Minibinder replacements against a cupin family protein

The target is a quercetin dioxygenase-like cupin family protein from Flavobacteriales, possibly a single domain of it.

Target sequence: MEQIDVKIGEIGTKVLFETEHVKVWDLTLAPGEATKWHKHQMDYMFVVVKNGKVATEYINGEIENQDDEIGIVDFRKKDIPHRLVNNDNQEYKNIVVEFKATFSED

Starting binder sequence: RISKYKFKFKLPFSEWGGSNKELIRLPRSIIIGYREIIRHFKAQENPSEDIEIFVDALEDLVDKLERMIKELKAQ

All structures and binding outcomes here are computed, not measured.

The first candidate carries F9M, I30M and G33T. Phe9, in the binder's strand, touches target Val73. In helix 1, Ile30 meets target Phe99 and Gly33 grazes His21 and Val22. For these replacements, predicted binding is steady. Met9 keeps Val73, Thr33 grazes Val22 and Met30 loses contact, suggesting that Ile30 is dispensable here. The starting design remains the parent.

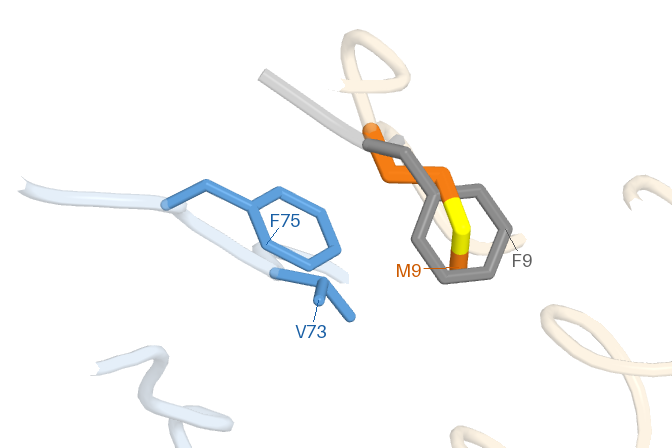
F9M, with the old side chain gray, the new one orange, and target Val73 and Phe75 blue. These views use one predicted model apiece and draw its polar contacts as dashes; the text counts only contacts that most of the models share.

The binder is changed by Y34L and D63E. Tyr34 in helix 1 rests against target Phe99, while Asp63 in helix 2 has no lasting contact. What follows for predicted binding is no net effect. Leu34 still reaches Phe99, so an aromatic ring seems unnecessary, and Glu63 stays clear. The parent stands.

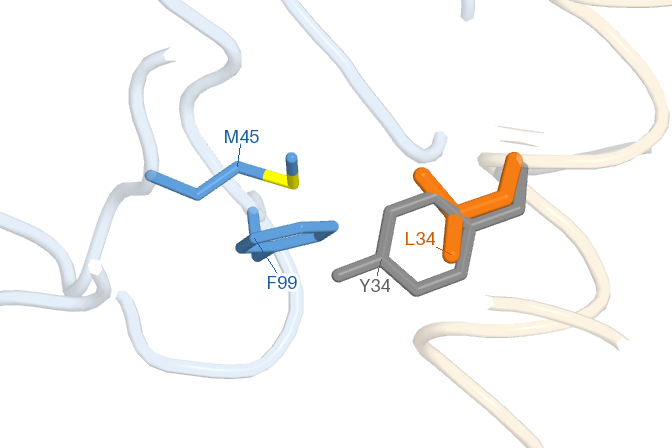
Y34L beside target Met45 and Phe99.

Next come K6N, P27F and V62I. Loop residue Lys6 grazes target Gly71, and helical Pro27 and Val62 have no stable target partners. Should the binder carry these replacements, its predicted affinity will rise. The new residues add no contacts, though binder Trp16 now reaches target Lys77 and several helix contacts lapse. The contacts do not explain the gain. This candidate becomes the parent.

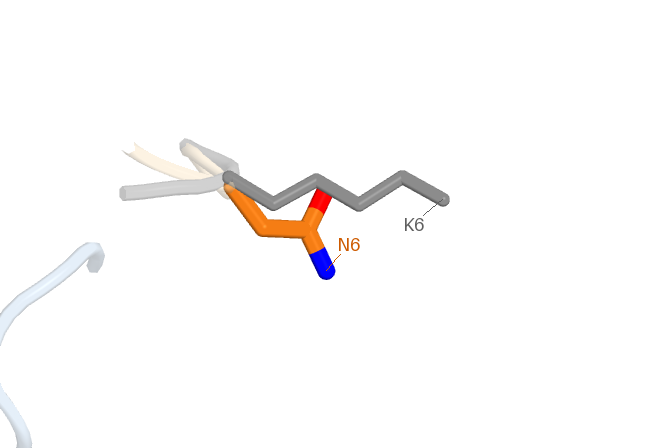
K6N, with no target residue near enough to draw.

P12L and F54P alter loop residue Pro12, which touches target Phe75, and Phe54 in helix 2, which covers target Val24, Val47, Ile95 and Val97. For this pair, predicted binding is much lower. No reliable bound arrangement emerges. Proline lacks a backbone NH and may disrupt the helix, though the loop change could also matter. Both are dropped.

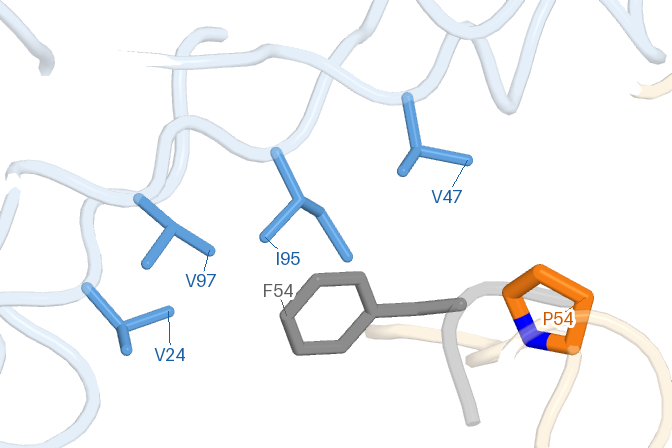
F54P laid onto the parent's pose, with target Val24, Val47, Ile95 and Val97.

The binder is changed by P12A, I53L and F54W. Pro12 and Phe54 start with those same partners, and Ile53 in helix 2 touches target Val49 and Ile70. What follows for predicted binding is severe impairment. Again the binder cannot be placed with confidence. Tryptophan may be too bulky, but both this candidate and the previous one remove Pro12, which may shape its loop. The parent stays.

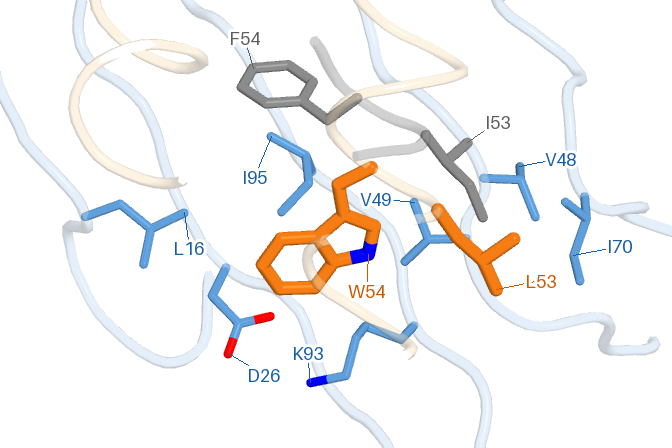
F54W and I53L near target Leu16, Val49, Ile70 and Ile95.

The next candidate combines K10M, Y34W and L58W. Strand residue Lys10 forms backbone hydrogen bonds with target Val73 and Phe75 and touches Asp74. Tyr34 meets target Met45 and Phe99, and Leu58 in helix 2 grazes Met45. With these replacements, predicted affinity falls. Met10 preserves the strand pairing and Trp58 reaches target Met45, Val97 and Phe99, but Trp34 loses contact. The two large rings may compete for one patch. None is kept.

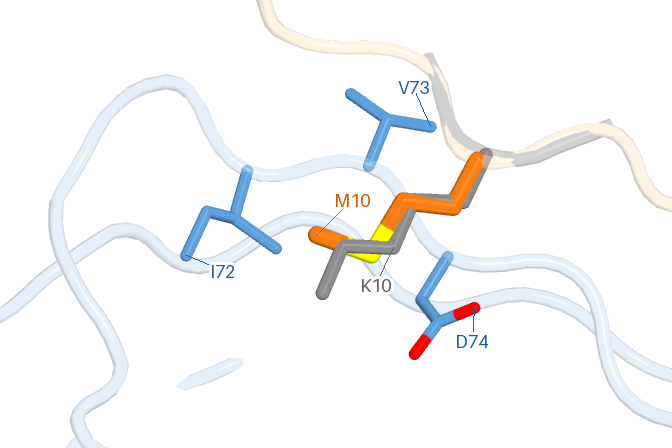
K10M alongside target Ile72, Val73 and Asp74.

S29A and F41W both lie in helix 1, where Ser29 skims target His21 and Ala101, and Phe41 touches Leu16. For this candidate, computed binding is steady. Ala29 skims only Ala101, while Trp41 spans target Leu16 and Phe17. This edge seems to accommodate a larger ring without rewarding it. The parent is retained.

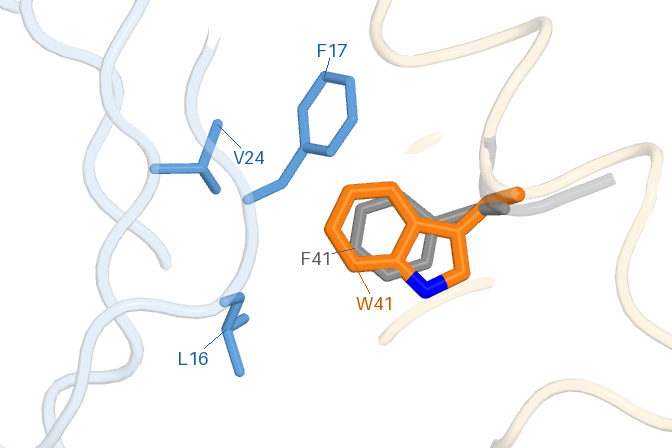
F41W near target Leu16, Phe17 and Val24.

The binder is changed by K10I and D50N. Lys10 pairs with the target strand, and Asp50 in helix 2 touches target Val49 and forms a salt bridge with Lys93. No net effect on binding is predicted. Ile10 keeps the backbone bonds, which need no particular side chain. Neutral Asn50 keeps Val49 but loses the bridge, apparently at little cost. Neither carries forward.

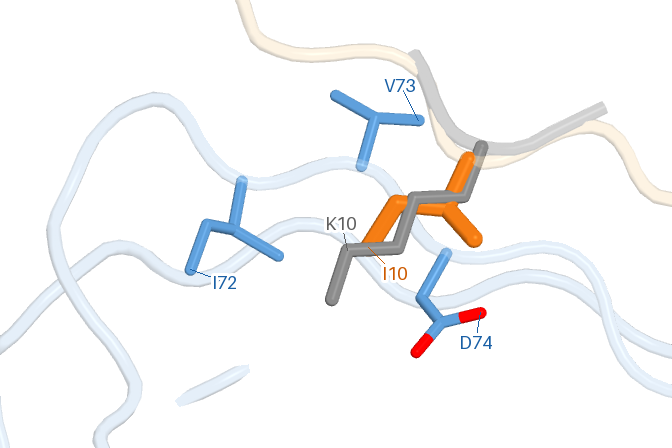
K10I alongside target Ile72, Val73 and Asp74.

Y34N and F54L shrink two aromatics: Tyr34, against target Met45 and Phe99, and Phe54, against Val24, Val47, Ile95 and Val97. Should the binder carry both, its predicted affinity will rise. Asn34 retains Phe99, and Leu54 retains Val47 and Ile95. Binder Trp16 gains target Arg76 and a backbone hydrogen bond to Lys77, while binder Ile30 gains Phe75. Smaller side chains may let the binder settle differently, though neither replacement is isolated. This is the new parent.

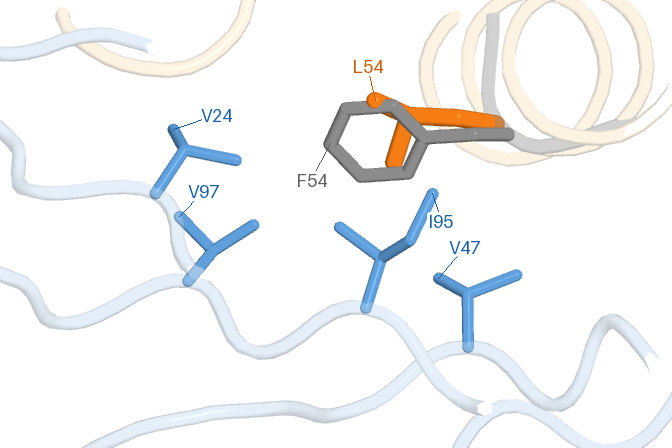
F54L among target Val24, Val47, Ile95 and Val97.

Next are L11N, I30L and I37W. Loop residue Leu11 touches target Phe75, Ile30 meets Phe75 and Phe99, and Ile37 in helix 1 sits among Phe17, Val22, Val24 and Val97. For this set, predicted binding is far lower. Asn11 only brushes Phe75, Leu30 loses it, and Trp37 loses Val22. Weaker hydrophobic cover of Phe75 and crowding around Trp37 are both plausible causes. The parent stands.

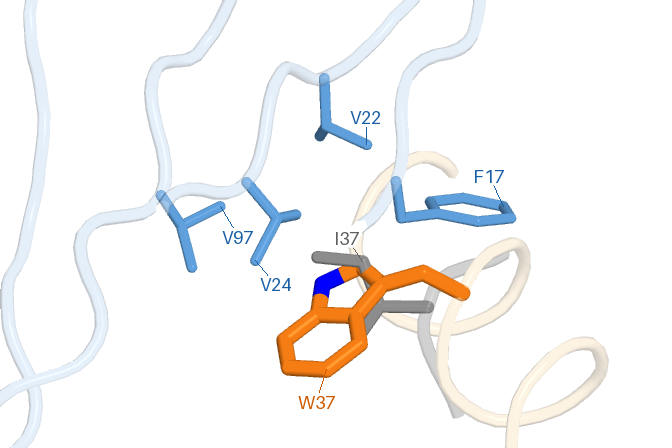
I37W among target Phe17, Val22, Val24 and Val97.

The binder is changed by E36A and L61E. Glu36 in helix 1 hydrogen-bonds to target Thr19 and His21, and Leu61 in helix 2 touches Met45 and Phe75. What follows for predicted binding is impairment. Ala36 cannot make those bonds and merely grazes target Phe17. Glu61 loses Phe75 and puts a charge beside hydrophobic Met45. Either could be costly, and both are discarded.

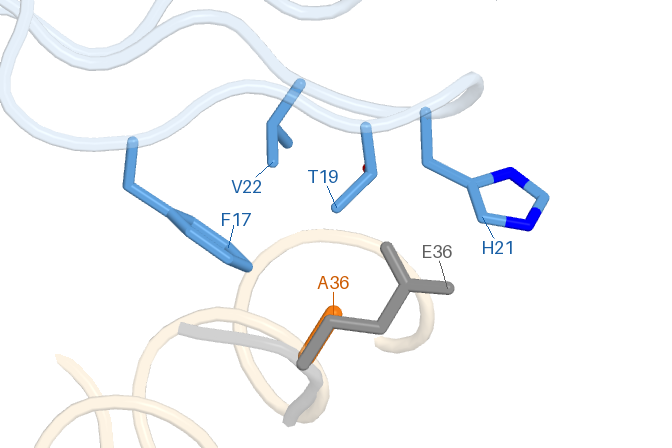
E36A near target Phe17, Thr19, His21 and Val22.

N34L and L54F replace Asn34, against target Phe99, and Leu54, against Val47 and Ile95. With both, affinity is expected to hold steady. Leu34 keeps Phe99 and Phe54 regains Val24 and Val97, while binder Trp16 loses its bond to target Lys77. These changes may offset each other, and leucine does not appear essential at position 54. The parent is unchanged.

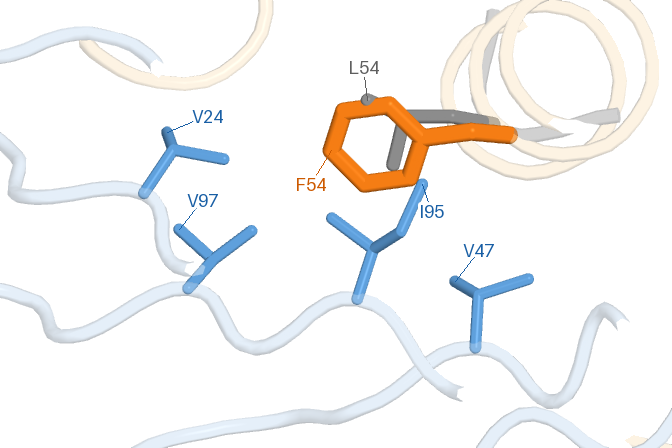
L54F among target Val24, Val47, Ile95 and Val97.

K10N and I53L change Lys10, paired with target Val73 and Phe75, and Ile53, which touches Val49. For these replacements, modelled binding is steady. Asn10 keeps the Phe75 backbone bond and meets target Arg76, while Leu53 makes only glancing contacts. Binder Asn6 takes over from Lys8 in bonding to target Gly71, suggesting that the strand can shift and still pair. Neither replacement is adopted.

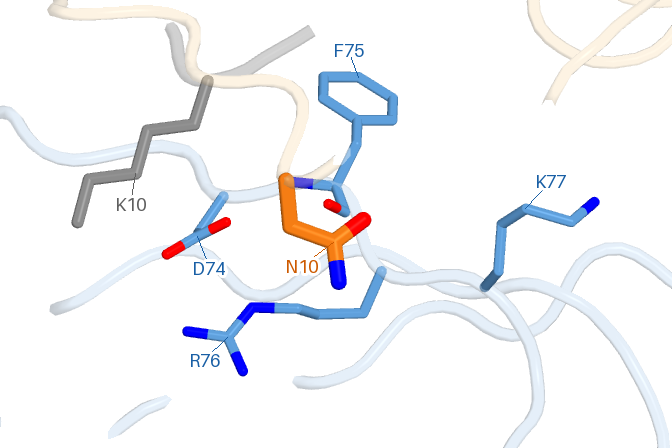
K10N, with the parent laid onto the new pose, near target Asp74, Phe75, Arg76 and Lys77.

The binder is changed by I53E and L61T in helix 2, where Ile53 touches target Val49 and Leu61 touches Met45 and Phe75. What follows for predicted binding is no net effect. Glu53 lies against Val49 and Ile70, perhaps leaving its charge exposed to water. Thr61 keeps Phe75, so a smaller, neutral residue seems acceptable. The strand shifts again, and the parent stays.

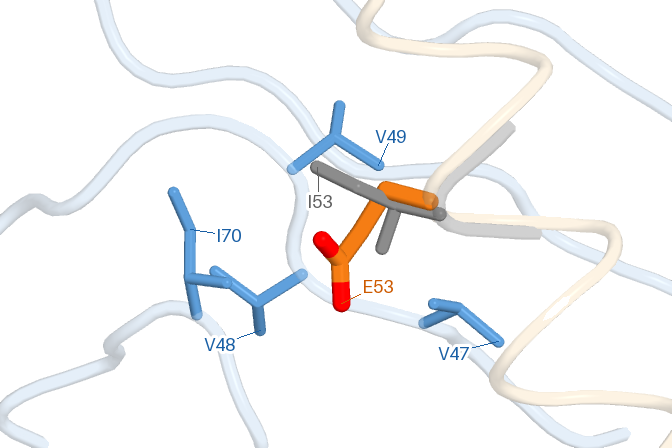
I53E near target Val47, Val48, Val49 and Ile70.

F13W and G33S alter loop residue Phe13, against target Phe75, and Gly33, which grazes His21 and Val22. Should the binder carry them, its predicted affinity will hold steady. Trp13 keeps Phe75, while Ser33 hydrogen-bonds to the His21 backbone and touches Val22 and Phe99. Binder Leu11, Trp16 and Asn34 lose interactions, possibly cancelling that gain. The parent is kept.

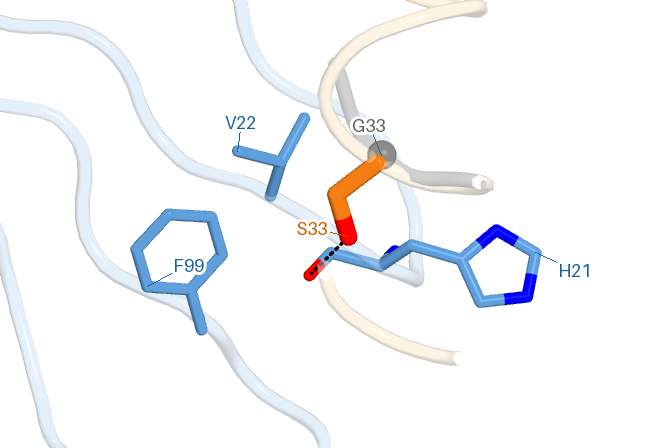
G33S near target His21, Val22 and Phe99.

Another candidate joins K10N, N34L and L54F. Lys10 pairs with the target strand, Asn34 touches target Phe99, and Leu54 touches Val47 and Ile95. For this combination, predicted binding is steady. Asn10 preserves the pairing, Leu34 keeps Phe99 and Phe54 adds Val24 and Val97, while binder Trp16 again loses its Lys77 bond. These positions appear to accept several solutions, and the parent stands.

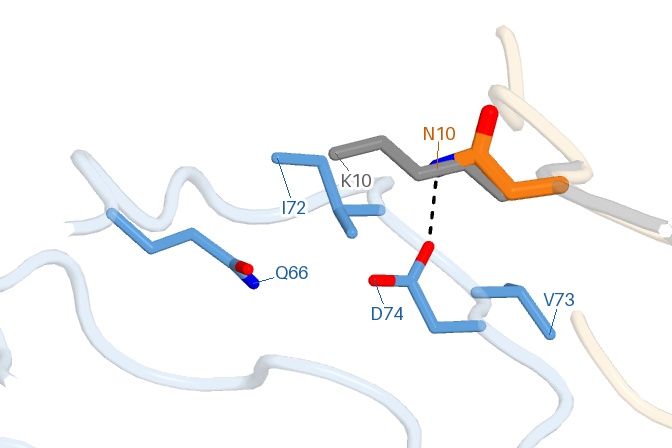
K10N near target Gln66, Ile72, Val73 and Asp74.

The best design overall carries K6N, P27F, Y34N, F54L and V62I. It has a confidently modelled interface and is predicted to bind better than the starting design.

Final binder sequence: RISKYNFKFKLPFSEWGGSNKELIRLFRSIIIGNREIIRHFKAQENPSEDIEILVDALEDLIDKLERMIKELKAQ

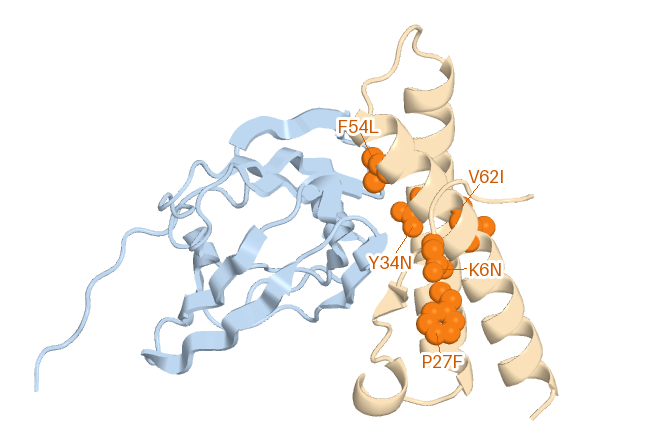
The final complex, with the target pale blue, the binder pale orange and side chains that differ from the start as orange spheres.

The predictions favor a binder that pairs a strand with the target and covers its hydrophobic sheet with two helices. Binder positions 8 and 10 supply backbone bonds to target Gly71, Val73 and Phe75, with latitude in the side chain at 10. Nonpolar Leu11, Pro12, Phe13 and Trp16 gather around target Phe75. In helix 1, the favored designs keep Glu36 for hydrogen bonds to target Thr19 and His21, and a medium-sized hydrophobe, Ile37, against Phe17, Val22, Val24 and Val97. Binder position 34 accepts asparagine, leucine or tyrosine beside target Phe99, and position 54 suits leucine or phenylalanine over Val47 and Ile95.

The predictions argue against proline at binder position 54, tryptophan at 34, 37, 54 or 58, losing Pro12 or Glu36, asparagine at 11 and a charge at 61. Each caution comes from a candidate with several replacements, so individual blame is uncertain. Added contacts alone do not reliably raise predicted affinity.